# Fitting a Nanobody to the Phosphocarrier Protein HPr

The target is the phosphocarrier protein HPr from Ferrimonas, part of the bacterial system that couples sugar import to phosphorylation. The site poses a mixed chemical problem. An exposed tyrosine and leucine offer a greasy surface to pack against, but lysines and arginines surround them. A binder must cover the greasy part while giving the positive charges suitable partners.

The binder is a nanobody, a single antibody domain that reaches its target mainly through three loops, CDR1, CDR2 and CDR3. Every structure and every change in binding described here was computed by a model, not observed in an experiment.

Target sequence: MYRQSVTIAAKQGIHTRPAALLVQQAKQFPCDIIVYCNGKQASAKSLYRLQTLSLAHGTEIEVSATGDQAEQAVTSLCRFIANMD

Starting binder sequence: EVQLQESGGGLVQAGGSLRLSCAASGRTVSDLTMGWFRQAPGKEREFVAEIDASDDDTYYADSVKGRFTISRDNAKNTVYLQMNSLKPEDTAVYYCAAIDLEYDYGDYWGQGTQVTVSS

The predicted pose of the binder on its target:
Amino acid sequence: MYRQSVTIAAKQGIHTRPAALLVQQAKQFPCDIIVYCNGKQASAKSLYRLQTLSLAHGTEIEVSATGDQAEQAVTSLCRFIANMD
Amino acid sequence: EVQLQESGGGLVQAGGSLRLSCAASGRTVSDLTMGWFRQAPGKEREFVAEIDASDDDTYYADSVKGRFTISRDNAKNTVYLQMNSLKPEDTAVYYCAAIDLEYDYGDYWGQGTQVTVSS
């Protein structure tokens, strides 16, 4: 298991289009990837479940992964989240 | 433009089963990420189930996992929600939803269908 915290940079938060792009990035990795926000969790590969987390600008969240390429997945997704506009 | 029409709601006793249908028009359901949401009176709309456009992966809310199954029938351009082992807490208006990842990232919603589970 690999995990890392990141702050959401996107000014409008992560909904519809930013969430779809994040899902697309996550699906490139074979591992299980989970996003944690304020005591709730969802697969980073589930578009609708991600949107239920209320991923607002400035919120600190945790990304974790288990399985093949887990470290690379966490690193890549956290970078992606930190640089979303 | 995507239009969604739910059907199959109704009154059912606890422990019973019901299948909801969501007929889509304007786009092929295989090109849409689709889902079901529900809203009970006085509560926020909550996620129930999702079926993804590209790989048919499915995801479920913890409260329905193991009891509900989402599926897609491309020939009928329809998505289904099979609801088993229904509980009074499942009482809500159920909404079909879609996101068009191929065209405009548009969010589309049906009108809703009432499901009432009596004890």
């Amino acid at each position: 298991m690999y995990r890392q915290s990141v702050t959401i940079a996107a000014k409008q938060g992560i909904h519809t289009r930013p969430a779809a792009l994040l899902v697309q990035q996550a699906k490139q990795f074979p591992c299980d990837i989970i996003v944690y926000c304020n005591g709730k969790q969802a697969s980073a590969k589930s578009l609708y479940r991600l949107q239920t987390l209320s991923l607002a600008h400035g919120t600190e969240i945790e990304v974790s992964a288990t399985g093949d390429q887990a470290e690379q997945a966490v690193t890549s997704l956290c970078r992606f989240i930190a640089n979303m506009d | 433009e995507v239009q969604l029409q739910e059907s199959g709601g109704g009154l059912v006793q606890a422990g019973g089963s019901l299948r909801l249908s969501c007929a889509a028009s304007g786009r092929t359901v295989s090109d849409l990420t689709m889902g079901w949401f529900r809203q009970a009176p006085g509560k926020e709309r909550e996620f129930v189930a999702e079926i993804d456009a590209s790989d048919d992966d499915t995801y479920y809310a913890d409260s329905v996992k193991g009891r509900f199954t989402i599926s897609r029938d491309n020939a009928k351009n329809t998505v289904y929600l099979q609801m088993n082992s229904l509980k009074p807490e499942d009482t809500a208006v159920y909404y079909c939803a879609a996101i068009d990842l191929e065209y405009d990232y548009g969010d589309y919603w049906g009108q809703g269908t009432q499901v009432t589970v009596s004890s």

Numbering simply counts along each chain, so it differs from standard antibody schemes.

In the starting model, the binder's Thr33, Ile99 and Ala97 packed around the target's Tyr48, with Thr33 and Ile99 also reaching Leu47. Framework residues Phe37 and Phe47 added aromatic surface against Tyr48. Three CDR2 aspartates, Asp52, Asp55 and Asp57, formed salt bridges with the target's Lys27. This design was the first current lead.

## Threonine 33 to arginine, glutamate 50 to aspartate, tyrosine 59 to glutamate, isoleucine 99 to leucine

In the lead, Thr33 (CDR1) and Ile99 (CDR3) packed on the target's Leu47 and Tyr48, and Ile99 also made a backbone hydrogen bond to Tyr48. In CDR2, the side chain of Glu50 hydrogen-bonded to Ser46 and to the backbone of Leu47 and Tyr48, while Tyr59 packed on Lys45 and Ser46 and bonded to the backbone of Lys45.

In this binder, the four edits together were predicted to reduce binding, and the lead stood. The model could not place the variant reliably, so its new contacts are unknown. One plausible factor is that aspartate, though still negative, is shorter than glutamate.

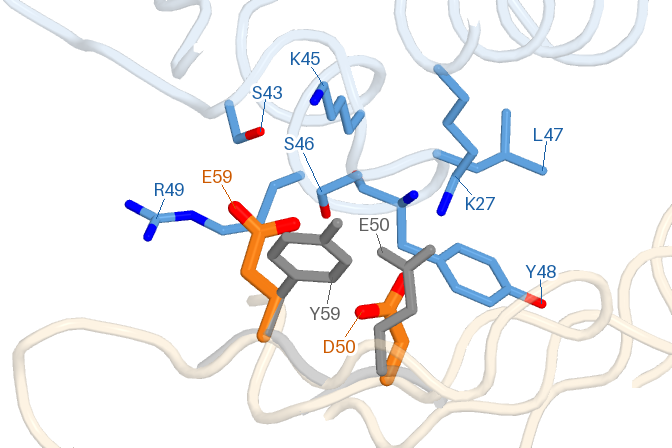
Close-up of tyrosine 59 to glutamate and glutamate 50 to aspartate, laid onto the earlier design's pose, with old side chains gray, new ones orange and target residues, including Lys45, Ser46, Leu47 and Tyr48, blue. Here and below, any dashes link polar atoms that lie close in one sampled model; some don't hold up in repeat predictions, and the text doesn't count them.

## Aspartate 52 to tyrosine, aspartate 104 to glycine

Asp52 (CDR2) shared the target's Lys27 with two other aspartates. Asp104 (CDR3) had no steady contact with the target.

Scoring of this pair against the target placed it far below the current lead in predicted binding, so neither edit was kept. No trustworthy placement emerged. Losing one negative partner for Lys27 may have contributed, but the contacts cannot settle it.

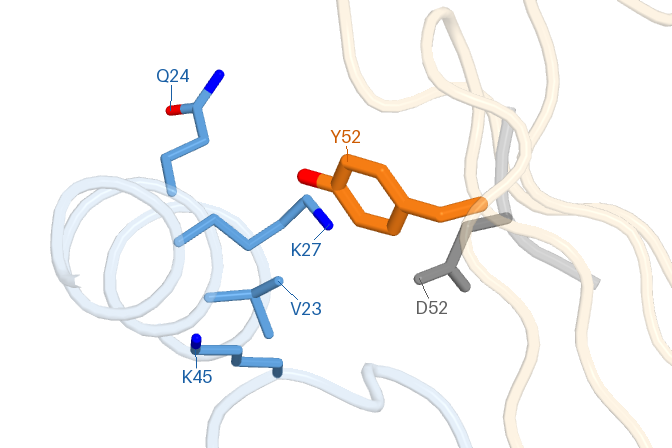
Close-up of aspartate 52 to tyrosine, with the target's Val23, Gln24, Lys27 and Lys45.

## Aspartate 52 to tyrosine, isoleucine 99 to alanine, aspartate 104 to glycine

This variant repeated the previous pair and added an edit at Ile99, whose side chain packed on the target's Leu47 and Tyr48.

Were the binder to take on all three edits, the predicted result would be a loss of binding, though a less severe one than for the pair alone. The lead did not change. The model again gave no dependable arrangement, so the contacts do not explain why adding the smaller alanine softened the loss.

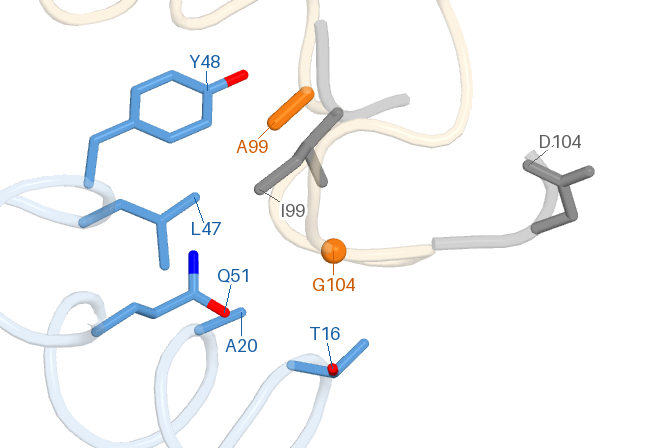
Close-up of isoleucine 99 to alanine and aspartate 104 to glycine, with the target's Thr16, Ala20, Leu47, Tyr48 and Gln51.

## Threonine 33 to isoleucine, tyrosine 59 to lysine, leucine 101 to serine, tyrosine 105 to phenylalanine

Thr33 and Tyr59 held the contacts already described. In CDR3, Leu101 lightly touched the target's Ala20 and Leu47, and Tyr105 packed on Arg17 and Ala20.

Binding was evaluated computationally for the four edits, which together hurt it badly, and the lead was retained. The new contacts could not be resolved. Lysine 59 would probably be unwelcome beside the target's Lys45, since like charges repel.

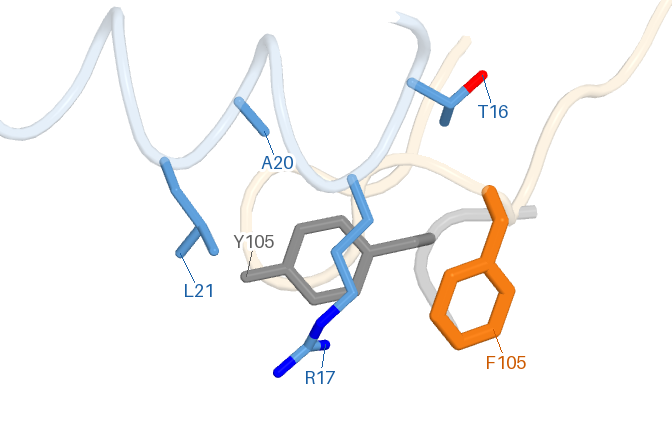
Close-up of tyrosine 105 to phenylalanine, laid onto the earlier design's pose, with the target's Thr16, Arg17, Ala20 and Leu21.

## Aspartate 52 to glutamine, isoleucine 99 to glycine, aspartate 107 to serine

Asp52 paired with Lys27, and Ile99 combined side-chain packing with its backbone hydrogen bond to Tyr48. Asp107 (CDR3) made only slight contact with Tyr48.

Against the current lead, this variant likely loses on binding, by the model's estimate, so the lead remained. Here the pose was clear enough to read. Gln52 hydrogen-bonded to the backbone of Lys45, Gly99 kept only its backbone bond, and Ser107 still grazed Tyr48. Leu101 gained packing on Ala20 and Leu47 and a backbone hydrogen bond to Gln24. Elsewhere, Asp57 lost its salt bridge and Tyr59 its hydrogen bond. The lost charge pairing and packing probably outweighed the gains.

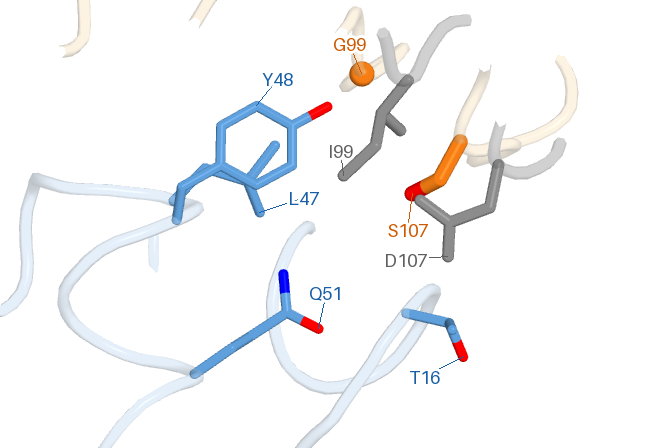
Close-up of isoleucine 99 to glycine and aspartate 107 to serine, with the target's Thr16, Leu47, Tyr48 and Gln51.

## Glutamate 50 to threonine, aspartate 55 to tryptophan

Glu50 anchored the Ser46 to Tyr48 stretch through hydrogen bonds and packing. Asp55 formed a salt bridge with Lys27.

In this binder, the two edits were predicted to reduce binding sharply, and the lead carried on unchanged. The variant's contacts remained uncertain. Both edits removed a negative charge from a site rich in positive ones, which is a likely part of the cost.

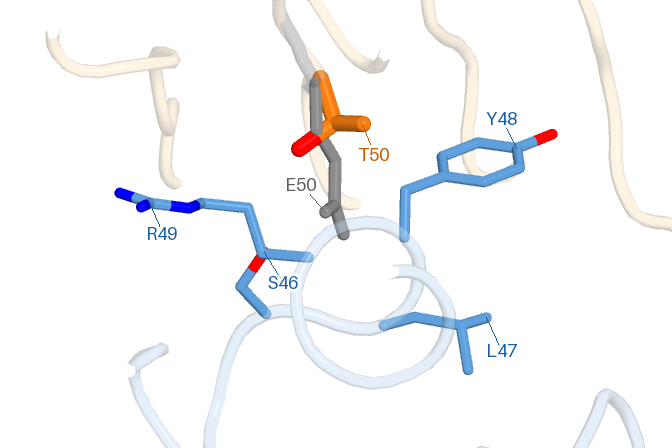
Close-up of glutamate 50 to threonine, laid onto the earlier design's pose, with the target's Ser46, Leu47, Tyr48 and Arg49.

## Threonine 33 to isoleucine, glutamate 50 to aspartate

Both positions face the target's Leu47 and Tyr48: Thr33 by packing, Glu50 by packing and side-chain hydrogen bonds.

Scoring of this pair placed it far below the current lead in predicted binding, and the lead kept both original residues. The model was not sure how the variant would sit. Isoleucine is greasier than threonine, yet any benefit from that did not rescue the pair. The shorter reach of aspartate may again have mattered.

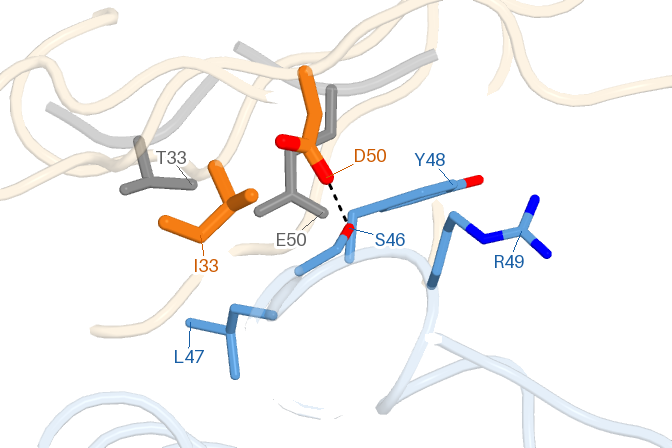
Close-up of glutamate 50 to aspartate and threonine 33 to isoleucine, with the target's Ser46, Leu47, Tyr48 and Arg49.

## Glutamate 50 to tyrosine, aspartate 52 to isoleucine, tyrosine 59 to tryptophan, tyrosine 105 to arginine

Glu50 and Tyr59 served the stretch from Lys45 to Tyr48, Asp52 paired with Lys27, and Tyr105 packed on Arg17 and Ala20.

Were the binder to take on these edits, the predicted result would be a large loss of binding. The lead was not replaced, and the new interface could not be read with confidence. Two negative charges disappeared and a positive one arrived near the target's Arg17, a poor electrostatic trade.

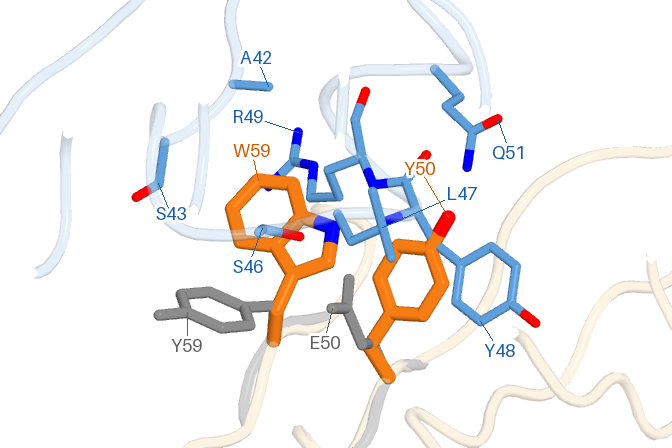
Close-up of glutamate 50 to tyrosine and tyrosine 59 to tryptophan, laid onto the earlier design's pose, with target residues including Ser43, Ser46, Leu47 and Tyr48.

## Glutamate 50 to tyrosine, alanine 97 to tryptophan

Glu50 had its usual network, and Ala97 (CDR3) packed its small side chain on the target's Tyr48.

Binding was evaluated by the model for this pair, which hurt it severely, so the lead persisted. No firm contacts can be assigned to the new residues. Tryptophan is far bulkier than alanine and may not have fitted in that space, although the edit at Glu50 could equally be responsible.

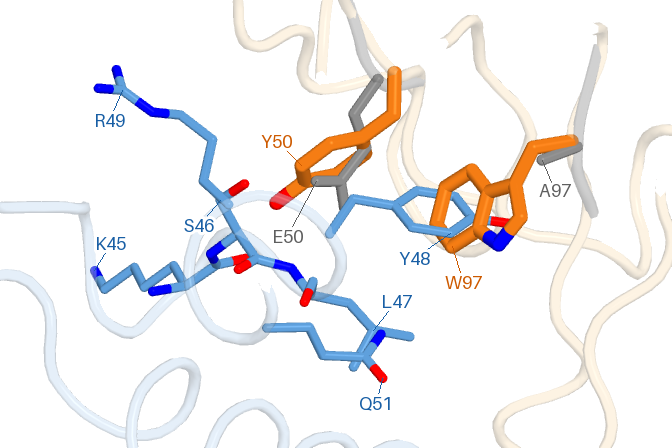
Close-up of glutamate 50 to tyrosine and alanine 97 to tryptophan, laid onto the earlier design's pose, with target residues including Ser46, Leu47, Tyr48 and Arg49.

## Glutamate 50 to methionine, aspartate 57 to glutamate, tyrosine 59 to asparagine, aspartate 107 to leucine

Glu50 hydrogen-bonded around Ser46, Asp57 paired with Lys27, Tyr59 covered Lys45 and Ser46, and Asp107 brushed Tyr48.

Against the current lead, this variant likely loses heavily on binding, according to the model, and the lead was kept. Its contacts were left unresolved. Methionine cannot replace glutamate's charge, and asparagine lacks tyrosine's aromatic surface, so either change could have contributed.

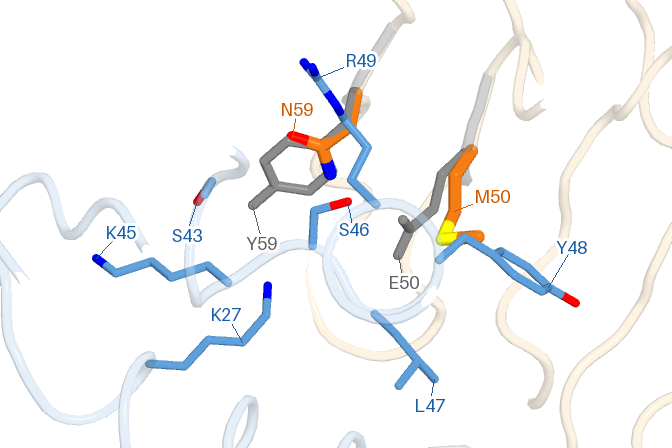
Close-up of glutamate 50 to methionine and tyrosine 59 to asparagine, laid onto the earlier design's pose, with target residues including Lys45, Ser46, Leu47 and Tyr48.

## Threonine 33 to tryptophan, alanine 98 to methionine, leucine 101 to threonine

Thr33 packed on Leu47 and Tyr48, Ala98 (CDR3) gave Tyr48 a backbone hydrogen bond, and Leu101 lightly touched Ala20 and Leu47.

In this binder, the three edits were predicted to reduce binding by a wide margin, and the lead held its place. The model offered no reliable view of the new side chains. Two became much larger at a close-packed part of the interface, so crowding is a reasonable suspicion.

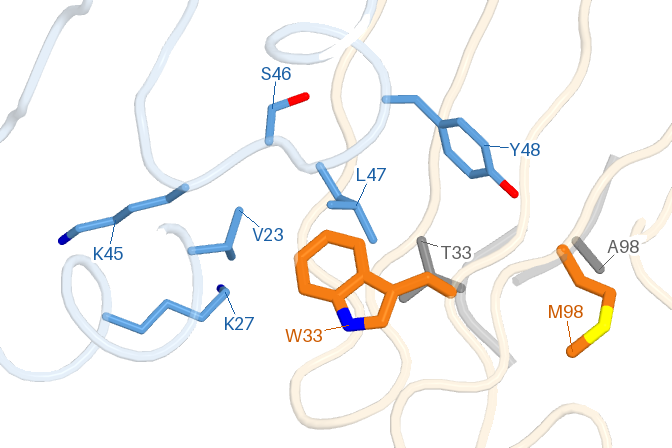
Close-up of threonine 33 to tryptophan and alanine 98 to methionine, with target residues including Val23, Lys27, Leu47 and Tyr48.

## Aspartate 57 to tryptophan, tyrosine 105 to methionine, aspartate 107 to tryptophan

Asp57 formed a salt bridge with Lys27, Tyr105 packed on Arg17 and Ala20, and Asp107 lay at the margin of Tyr48.

Scoring of the three edits placed the variant below the current lead in predicted binding, so the lead was unaltered. Where the new residues would settle is unclear. The variant gave up two negative charges, one of them paired with Lys27, which may account for some of the loss.

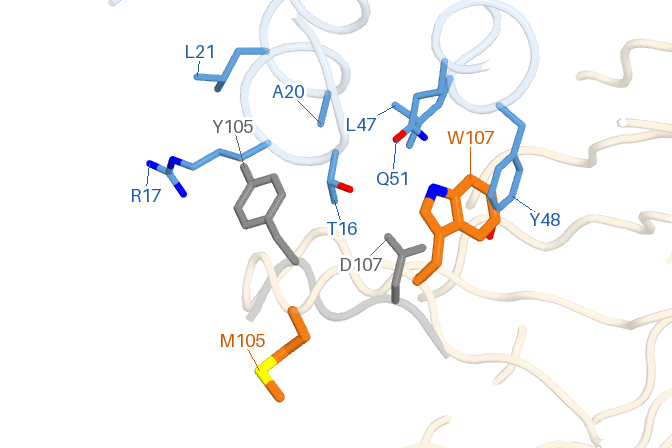
Close-up of tyrosine 105 to methionine and aspartate 107 to tryptophan, laid onto the earlier design's pose, with target residues including Arg17, Ala20, Leu47 and Tyr48.

## Glutamate 50 to lysine, tyrosine 59 to phenylalanine, isoleucine 99 to leucine

Glu50 and Tyr59 supplied side-chain hydrogen bonds along the stretch from Lys45 to Tyr48, while Ile99 packed on Leu47 and Tyr48.

Were the binder to take on these edits, the predicted result would be a severe loss of binding, and the lead endured. The variant had no dependable pose. Reversing the charge at position 50 near the target's lysines and arginines is a probable contributor.

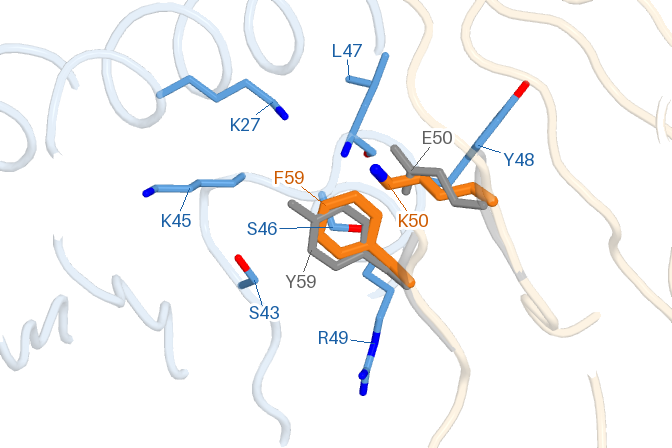
Close-up of glutamate 50 to lysine and tyrosine 59 to phenylalanine, laid onto the earlier design's pose, with target residues including Lys45, Ser46, Leu47 and Tyr48.

## Aspartate 31 to threonine, methionine 34 to valine, aspartate 52 to tyrosine, aspartate 104 to glycine

The edits at Asp52 and Asp104 returned, now joined by two in CDR1. Asp31 had no steady contact with the target, and Met34 only grazed Tyr48.

Binding was evaluated by the model for the four edits, which together helped it. All four were carried forward in a new current lead. Tyr52 gave up the salt bridge but packed on Val23, Lys27 and Leu47, a likely benefit from its larger aromatic surface. The earlier pair failed without the CDR1 edits, so those two appear to matter in combination. Their own contacts do not show why.

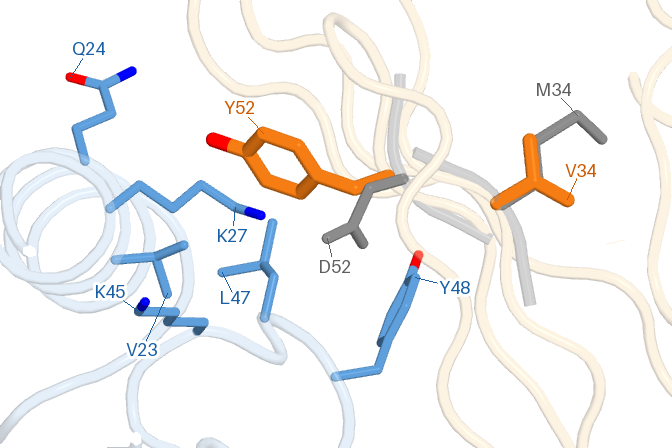
Close-up of aspartate 52 to tyrosine and methionine 34 to valine, with target residues including Val23, Lys27, Leu47 and Tyr48.

## Isoleucine 99 to alanine, aspartate 100 to arginine

Ile99 packed on Leu47 and Tyr48 and made its backbone hydrogen bond. Its neighbor Asp100 had no steady contact with the target.

Against the current lead, this pair likely wins on binding, in the model's view, and both edits joined the lead. Ala99 kept the backbone bond and its packing on Tyr48, while Arg100 still made no steady contact. Elsewhere, Glu50 gained a hydrogen bond to the backbone of Arg49, Asp62 in the framework formed a salt bridge with Arg49, and Tyr105 packed on Thr16. These gains may have repaid the lost isoleucine surface.

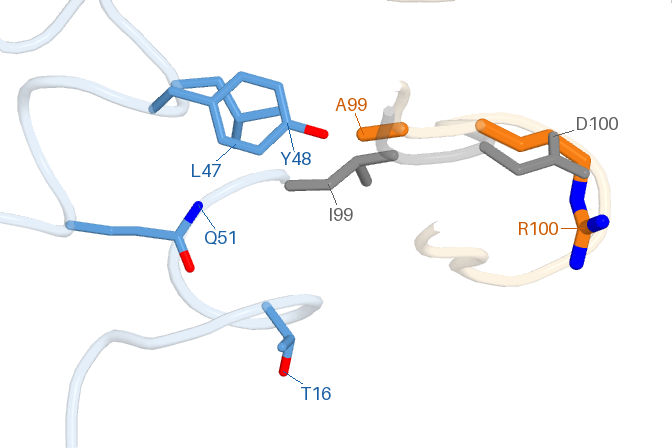
Close-up of isoleucine 99 to alanine and aspartate 100 to arginine, with the target's Thr16, Leu47, Tyr48 and Gln51.

## Glycine 35 to asparagine, tyrosine 52 to isoleucine, aspartate 55 to asparagine, leucine 101 to methionine

In the updated lead, Gly35 (CDR1) lightly touched Tyr48, Tyr52 packed on Val23 and Lys27, Asp55 paired with Lys27, and Leu101 skimmed Ala20, Gln24 and Leu47.

In this binder, the four edits were predicted to reduce binding greatly, and the lead retained its residues. The new contacts could not be established. Asparagine has no charge with which to replace Asp55's salt bridge, and isoleucine lacks Tyr52's aromatic ring.

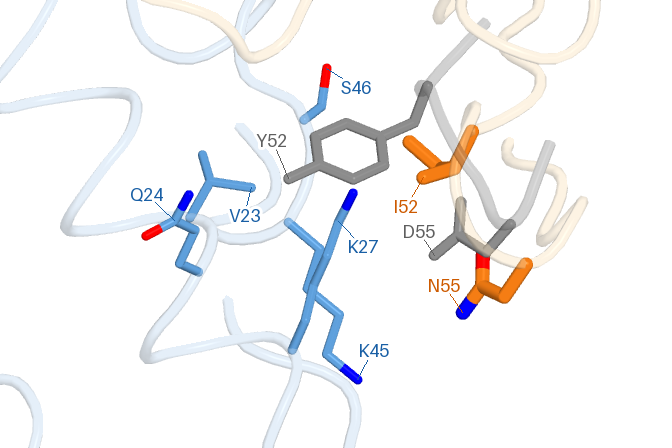
Close-up of tyrosine 52 to isoleucine and aspartate 55 to asparagine, with the target's Val23, Gln24, Lys27, Lys45 and Ser46.

## Alanine 53 to tyrosine, tyrosine 103 to phenylalanine, glycine 106 to serine

None of these residues, Ala53 in CDR2 or Tyr103 and Gly106 in CDR3, had a steady contact with the target.

Scoring of the three edits placed the variant above the current lead in predicted binding, and all three were adopted. The new residues still made no steady contact. Instead, nearby Tyr105 gained packing on Leu47 and a hydrogen bond to Gln51, while Glu50 lost its bond to the backbone of Arg49. An indirect effect on Tyr105 is possible, but the contacts do not show which edit caused it.

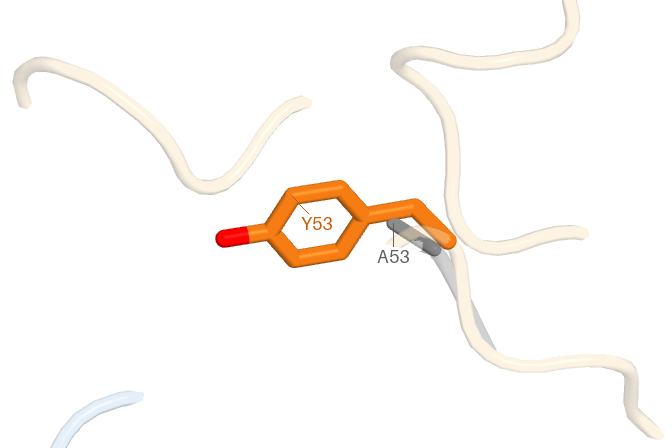
Close-up of alanine 53 to tyrosine, with no target residue close enough to be drawn.

## Tyrosine 59 to glutamine, glycine 104 to glutamine, tyrosine 105 to histidine, aspartate 107 to leucine

By now Tyr59 packed on Ser43, Lys45 and Ser46, and Gly104 lightly met Arg17. Tyr105 packed on Thr16, Arg17, Ala20 and Leu47 and hydrogen-bonded to Gln51, while Asp107 hydrogen-bonded to Tyr48.

Were the binder to take on these edits, the predicted result would be a heavy loss of binding, so the lead stayed intact. No credible arrangement was available for the new side chains. Replacing two well-packed tyrosines with smaller residues probably cost contact surface.

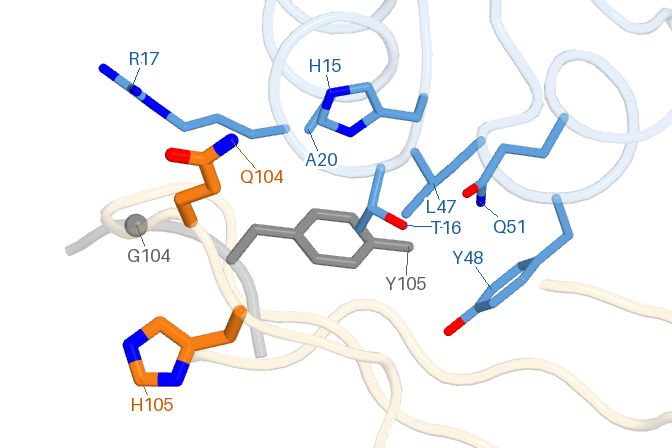
Close-up of tyrosine 105 to histidine and glycine 104 to glutamine, with target residues including Arg17, Ala20, Leu47, Tyr48 and Gln51.

## The design that emerged

The overall best was the lead formed by the edits at Ala53, Tyr103 and Gly106, added to the six kept before them. Its predicted binding was far better than that of the starting design.

Final binder sequence: EVQLQESGGGLVQAGGSLRLSCAASGRTVSTLTVGWFRQAPGKEREFVAEIYYSDDDTYYADSVKGRFTISRDNAKNTVYLQMNSLKPEDTAVYYCAAARLEFGYSDYWGQGTQVTVSS

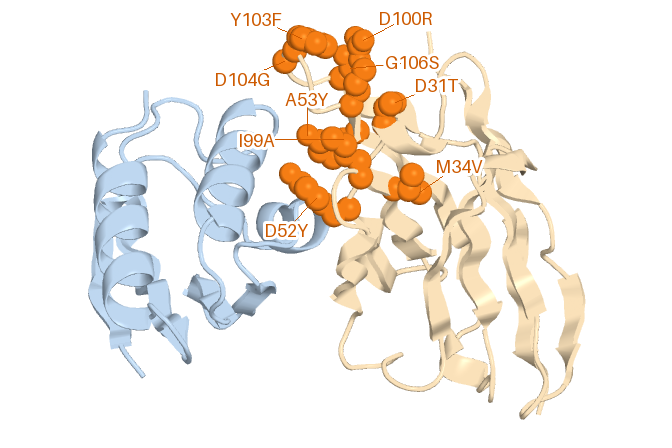
The whole final complex, with the target pale blue, the binder pale orange and side chains that differ from the start shown as orange spheres.

## What this target wants from a binder

The predictions favor a negative, glutamate-length side chain at position 50, where it can hydrogen-bond around Ser46, Leu47 and Tyr48. Every variant that changed it lost, including those with aspartate, though always alongside other edits. They also favor keeping aspartates at 55 and 57 to pair with Lys27.

Tyrosine is favored at 59, over Lys45 and Ser46, and at 105, over Arg17 and Ala20. All replacements tried at either position came in losing variants. Position 52 is more conditional: tyrosine packed well on Val23 and Lys27, but improved the prediction only in the company of the CDR1 edits.

Around Tyr48, small residues are favored at 33, 97 and 98, where bulkier ones appeared only in losing variants. Position 99 can be as small as alanine in the later lead, provided its backbone bond to Tyr48 remains. Leucine at 101 and aspartate at 107 also look worth keeping.

What the predictions advise against is adding positive charge near the target's lysines and arginines, stripping away the paired acids, or crowding Tyr48. Because edits always came in groups, these are well-supported preferences rather than proven single-residue effects. Residues that never touch the target also deserve attention, since edits there accompanied predicted gains.